Researcher: Which surface does this nanobody cover on its target, a DUF721 domain-containing protein?

Target: MMKKKDVARPMAKRLTKALREKRRWFGLAVSPSCTQRGDVEDLIERLAASIEPKPNLRLMDYFSAAERAECAASTPLTASVEGGLAVLRVHLKDAPSIRSQLQRGEALEKHGLESLTMSGKIRLVRERMGLPKPKQKRR

Starting nanobody: EVQLVESGGGLVQPGRSLTLSCAASGFTLSIYKRGWYRQAPGKQRELVAAIFLRRPTYADSVKGRFTISRDNAKNSIYLQMNSLRPEDTALYYCAASETLRPYFDYWGQGTQVTVSS

The predicted pose of the binder on its target:
């Protein structure tokens, strides 16, 4: 009844589907025309509306050019960026479409957004982008 | 093909109001910026009001008197001009852009606004 078969498949089979759903995090250059979070939210909404099926996108961080000058470190990825920086959460299934749309070239002019880096770990994206850690005191 | 058509100009007395309209065709899904410029005889063309995405901006000379708005269903923008002054007399142009560059790519032919006693 309670044989090795149940024991041999415990952890992977008992994780919920939600725990296996993976995300990707894009570090973005943002058009210098954007000066507030609402501008970037609008660009993301337009991008999402242009893709079928509609992707699940969420803006995590936004630092305008002025804000990043005060609180972000310069890195090789961001040294030539004139505008702001953002971090976008994308569900794994949507990541190839977002990467294609936001890859270097015309993306900044066309969408106001350009991918600089991507990872499955938001901390790595923030580090590569020179962004400060979110305010969080608990461990 | 992109076309912008202004309407609503005319001759009015100081202190009165006008509403300008600009209908666009040919780029309904990609318009990031739309605005109104004006040019008086002998002067340079100047920005009056613009909408970047959903955020309006105004020239200092018209703040509090003019309001820009848009109707996406009609692919149109409007300029409500209140408390008109003789110095508002100009040819008013509608402009639009499909890109996020700092300038406008498309222009209408203009509609004349004359404010005179």
């Amino acid at each position: 009844m309670m044989k090795k078969k149940d024991v041999a498949r415990p952890m992977a089979k008992r994780l919920t589907k939600a725990l296996r759903e993976k995300r990707r995090w894009f570090g973005l250059a943002v058009s210098p025309s954007c000066t507030q979070r609402g501008d970037v939210e609008d660009l993301i909404e337009r991008l999402a509306a242009s893709i079928e099926p509609k992707p699940n996108l969420r803006l995590m961080d936004y630092f305008s050019a002025a804000e990043r000058a005060e609180c972000a470190a310069s890195t090789p990825l961001t040294a030539s960026v004139e505008g702001g920086l953002a971090v976008l959460r994308v569900h794994l299934k949507d990541a190839p479409s977002i990467r294609s749309q936001l890859q270097r070239g015309e993306a900044l002019e066309k969408h106001g957004l350009e991918s600089l880096t991507m990872s499955g770990k938001i901390r790595l994206v923030r580090e590569r982008m020179g962004l400060p850690k979110p305010k969080q005191k608990r461990r | 093909e992109v076309q912008l058509v202004e309407s609503g100009g005319g001759l009015v007395q100081p202190g009165r109001s006008l509403t300008l309209s600009c209908a666009a065709s040919g780029f309904t899904l990609s318009i990031y910026k739309r605005g109104w410029y004006r040019q008086a005889p002998g002067k340079q063309r100047e920005l009056v009001a613009a909408i970047f995405l959903r955020r309006p901006t105004y020239a200092d000379s018209v703040k509090g008197r003019f309001t820009i708005s848009r109707d996406n269903a009609k692919n149109s923008i409007y300029l409500q001009m209140n408390s008109l002054r003789p110095e508002d007399t100009a040819l008013y142009y509608c402009a639009a852009s499909e890109t996020l560059r700092p300038y406008f790519d498309y222009w209408g032919q203009g509609t004349q606004v004359t404010v005179s006693s």

Modeller: It covers a helical face carrying D39, D42, L43 and R46, a loop around S33, and the stretch from E106 to G112. Structures and binding outcomes here all come from computation, not measurement. Numbering runs sequentially along each chain, without an antibody scheme.

Researcher: The first step is R55K, in CDR2, where the arginine forms a salt bridge with target D39. What happens?

Modeller: The mutation is predicted to weaken binding, so the start remains the parent, the design each step builds on. The lysine cannot be placed reliably, leaving the cause uncertain.

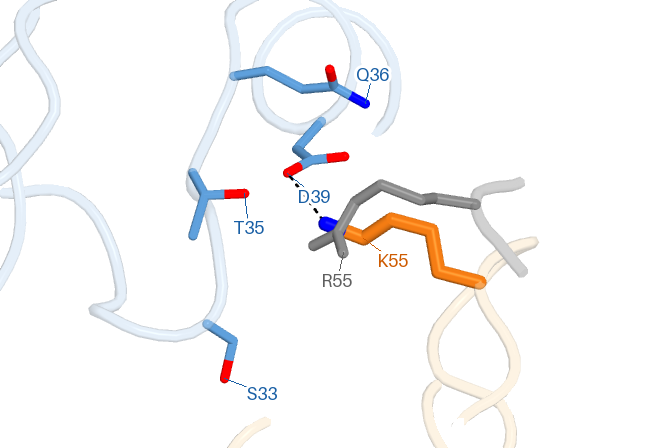
R55K near target S33 and D39, with the old side chain gray, the new one orange and target residues blue. Each close-up shows one of several predicted models, with close polar atoms joined by dashes; the text counts only contacts that most of the models share.

Researcher: And Y32L? This CDR1 tyrosine lies against target L43 and R46 and hydrogen-bonds to the K110 backbone.

Modeller: It is predicted to strengthen binding and is carried forward. Leucine still touches R46, which now bonds to the backbones of binder S30 and E98 instead of I31 and no longer sits near binder R70. Relief of that positive-charge repulsion may help.

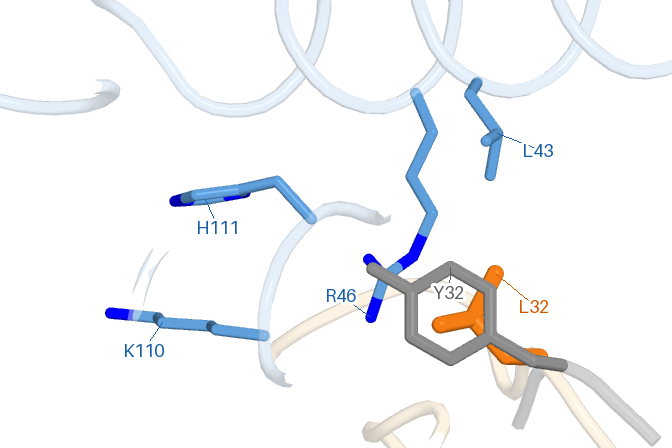
Y32L with target L43, R46 and K110.

Researcher: Binder S30 now rests against target R46 as well as bonding through its backbone. What about S30T?

Modeller: Predicted binding is essentially unchanged, and serine stays. Threonine makes the same contacts, so its extra methyl seems merely tolerated.

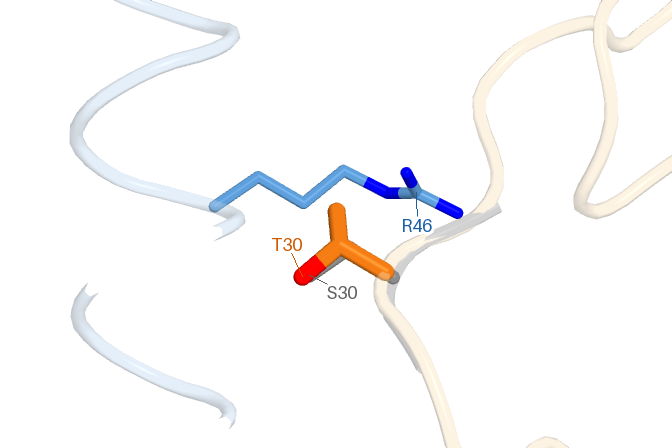
S30T beside target R46.

Researcher: What of R55K with E98D? R55 engages target D39 and the S33 backbone, while E98, in CDR3, offers its backbone to R46.

Modeller: This is expected to be a stronger binder and becomes the parent. D98 keeps the backbone bond, K55 makes no lasting contact, and binder L53 shifts onto target S33 and C34. Shortening the acid may help the loops settle, but E98D is never isolated, and the lone R55K has a different parent.

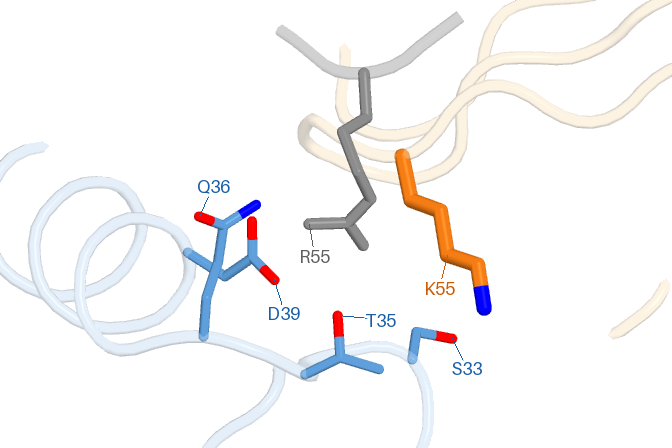
R55K with target S33, T35, Q36 and D39.

Researcher: Next come L53I and L100V. L53 nestles against target S33, C34, D39 and L43, and L100 pairs backbone to backbone with E109.

Modeller: Together they are predicted to weaken binding greatly. V100 keeps its bond and adds packing, while I53 leaves S33 and C34. Branching near the backbone may fit poorly, though either mutation could be responsible.

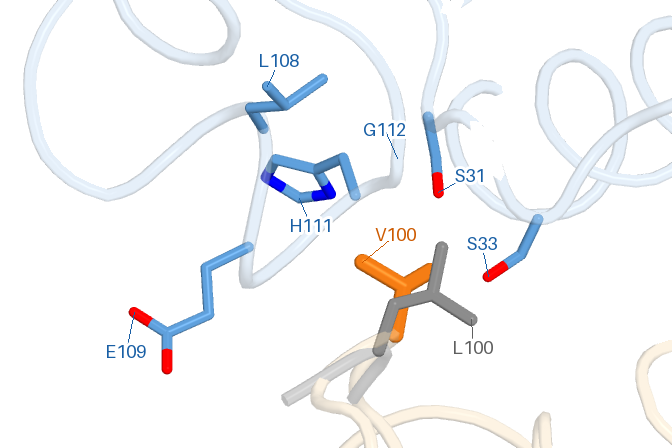
L100V near target S33, E109 and G112.

Researcher: How about S30W with R101H? In this parent, S30 bonds to target R46 through side chain and backbone, and R101 forms a salt bridge with E109.

Modeller: The pair is expected to give a weaker binder. Tryptophan lies against target D42 and R46 but lacks serine's side-chain bond, and histidine only grazes E109. Either lost polar contact might matter.

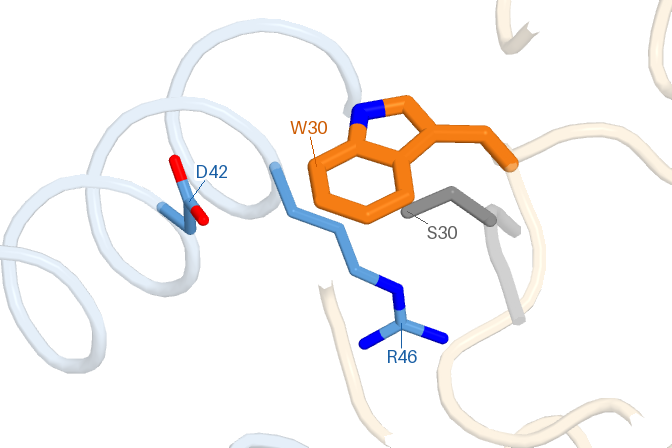
S30W beside target D42 and R46.

Researcher: L29, in CDR1, also leans on target R46. What does L29F do?

Modeller: It is predicted to weaken binding sharply. No dependable pose emerges, so a poor fit for the rigid ring is only a guess.

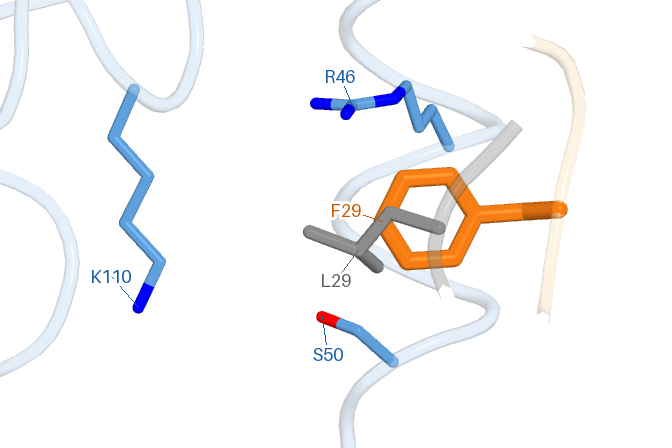
L29F laid onto the parent's pose, near target R46, S50 and K110.

Researcher: And S30F alone, replacing the hydroxyl that bonds to target R46?

Modeller: A much weaker binder is expected. The backbone bond survives and the ring touches R46, but that apparently cannot substitute for a small polar side chain.

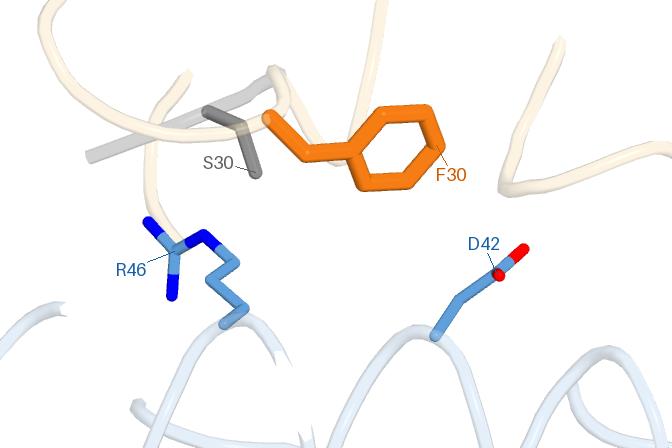
S30F beside target D42 and R46.

Researcher: L29E puts an acid where leucine meets target R46. How does it fare?

Modeller: It is predicted to weaken binding greatly, although a salt bridge with R46 forms. Arginine also offers nonpolar surface, and leucine's shape may suit it better than either a ring or a charge.

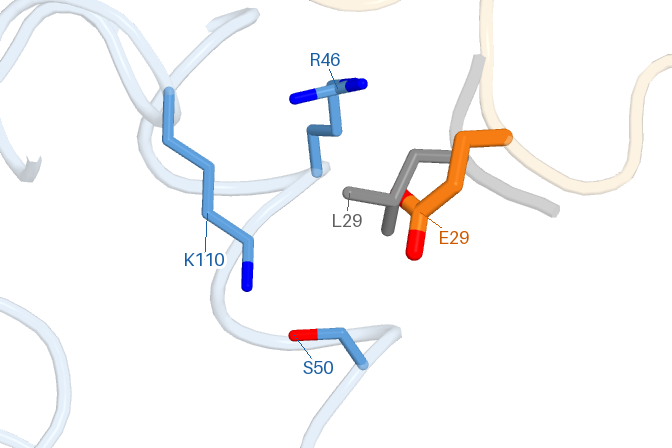
L29E with target R46, S50 and K110.

Researcher: What about L100Y, where the CDR3 backbone bonds to target E109?

Modeller: This variant is expected to bind far more weakly. Its placement is too uncertain for contacts to explain why.

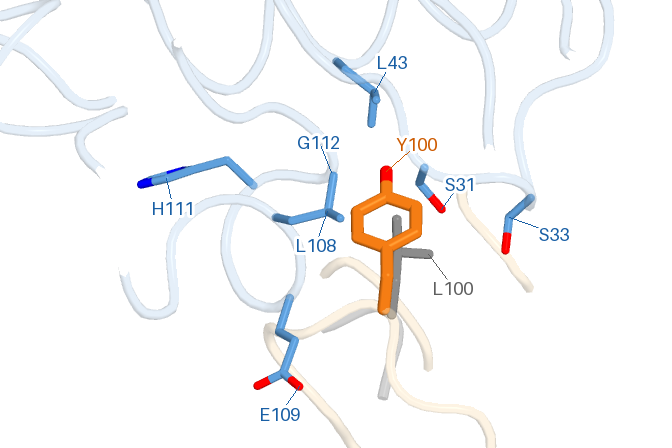
L100Y near target S33, L43, E109 and G112.

Researcher: And S30E, exchanging the serine bonded to target R46 for an acid?

Modeller: That is predicted to weaken binding substantially. The backbone bond remains, no salt bridge appears, and binder L53 loses target S33 and C34. With only threonine tolerated, position 30 seems to prefer a small hydroxyl-bearing residue.

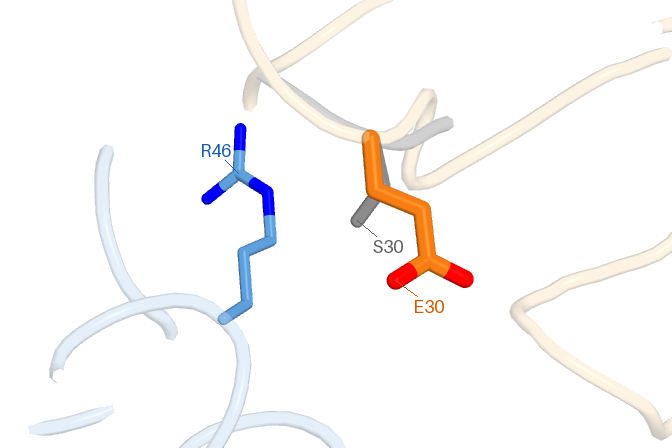
S30E beside target R46.

Researcher: F52, in CDR2, only brushes target S33 in this parent. What follows from F52V?

Modeller: It is predicted to strengthen binding greatly, giving a new parent. Valine hardly reaches S33 either, but binder L100 now settles against that serine. Removing the ring may let neighboring loops seat better, though the contacts say little about so large a gain.

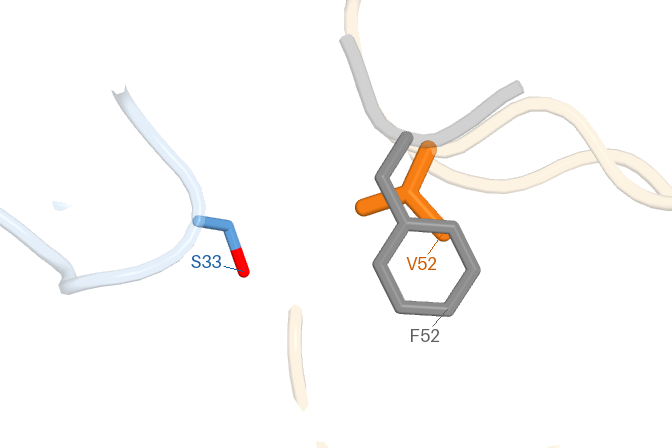
F52V beside target S33.

Researcher: Now take L100F with R101H. L100 touches target S33 and bonds to E109, and R101 forms salt bridges with E106 and E109.

Modeller: The result is expected to be a weaker binder. Phenylalanine reaches further, including target L43 and H111, but the salt bridges vanish, and binder L32 and T99 lose target L43 and K110 respectively. The ring may displace its neighbors, though the mutations' effects cannot be separated.

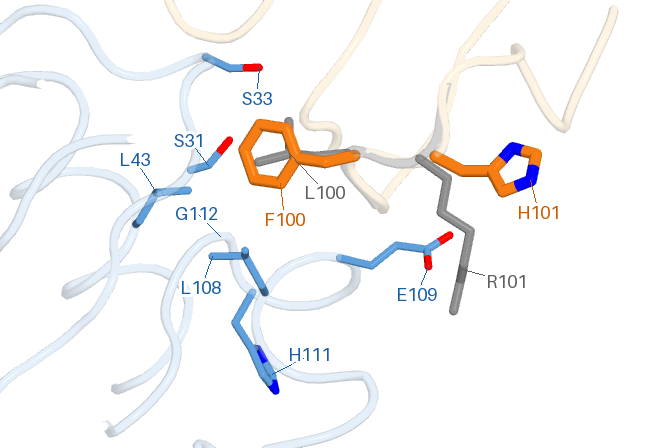
L100F and R101H with target S33, L43, E109 and H111.

Researcher: What about R54L with D98N? R54 bonds to the backbone of target G38 and pairs with D42, while D98's backbone holds R46.

Modeller: They are predicted to weaken binding severely, with no trustworthy pose. Leucine cannot supply arginine's polar contacts, a plausible cost, but neutralizing D98 may also contribute.

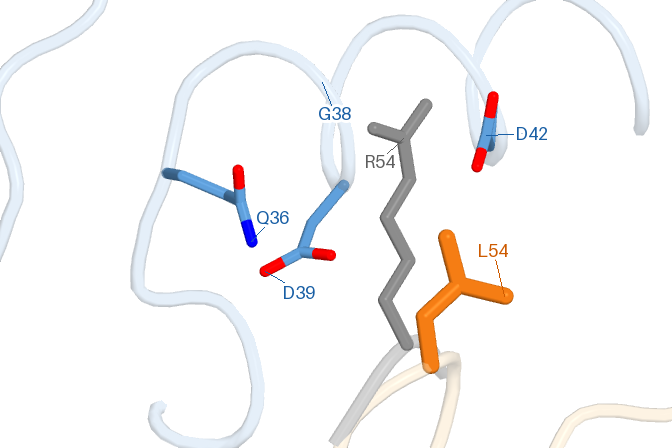
R54L laid onto the parent's pose, near target G38, D39 and D42.

Researcher: And R101K, at the arginine paired with target E106 and E109?

Modeller: Expected binding stays about level, and arginine is retained. Lysine lies against E109 without the salt bridges, suggesting they are dispensable when a long, positive side chain remains.

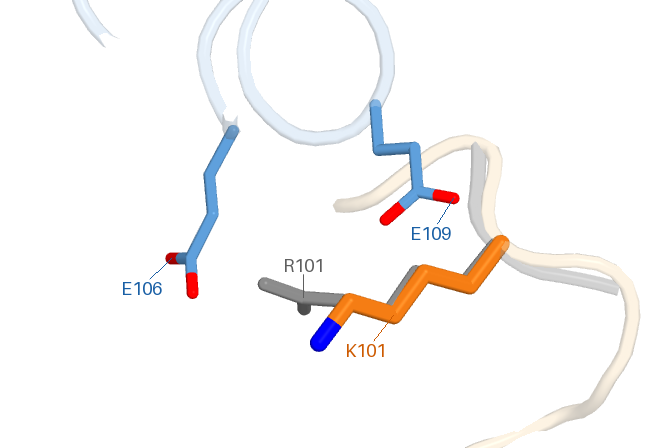
R101K with target E106 and E109.

Researcher: L32 now contacts target L43 and R46. What does restoring tyrosine with L32Y do?

Modeller: It is predicted to weaken binding, so leucine stays. Tyrosine hydrogen-bonds to R46, but binder S30 loses its side-chain bond there and binder L53 leaves target L43. In both comparisons at this position, the larger residue seems to disturb its neighbors' contacts.

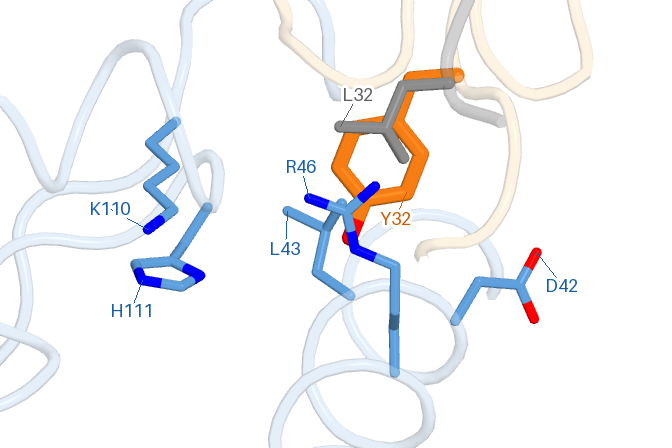
L32Y with target D42, L43, R46 and K110.

Researcher: Which design ranks best overall?

Modeller: The one carrying Y32L, F52V, R55K and E98D. Its interface is confidently modelled, and it is expected to be a far stronger binder than the start.

Final nanobody: EVQLVESGGGLVQPGRSLTLSCAASGFTLSILKRGWYRQAPGKQRELVAAIVLRKPTYADSVKGRFTISRDNAKNSIYLQMNSLRPEDTALYYCAASDTLRPYFDYWGQGTQVTVSS

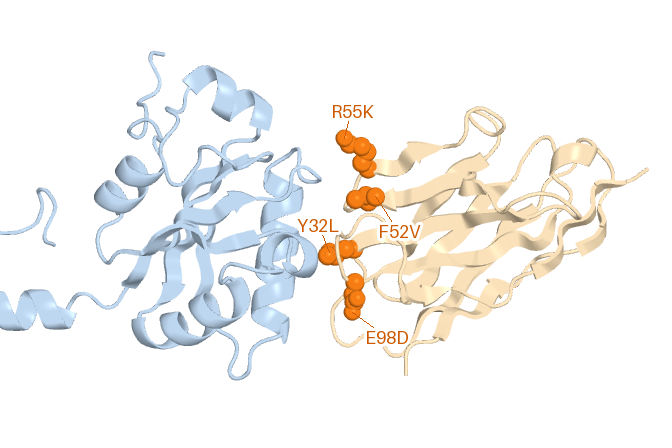
The final complex, with the target pale blue, the binder pale orange and side chains that differ from the start as orange spheres.

Researcher: So what does this target want from a binder?

Modeller: The predictions favor surrounding target R46 with leucines at binder positions 29 and 32, a small hydroxyl at 30, and the backbone of D98. In CDR2 they favor a compact valine at 52, leucine at 53 spanning the target's loop and helix, and arginine at 54 facing target D42. In CDR3 they favor T99 against target K110, leucine at 100 between target S33 and E109, and arginine or lysine at 101. The preferences at 53, 54 and 98 rest on paired mutations, and that at 99 on contacts alone.

They disfavor aromatic rings at 29, 30, 32, 52 and 100, and acids at 29 or 30 despite the nearby positive charge. On this surface, an added contact appears to count for less than a side chain that lets its neighbors fit.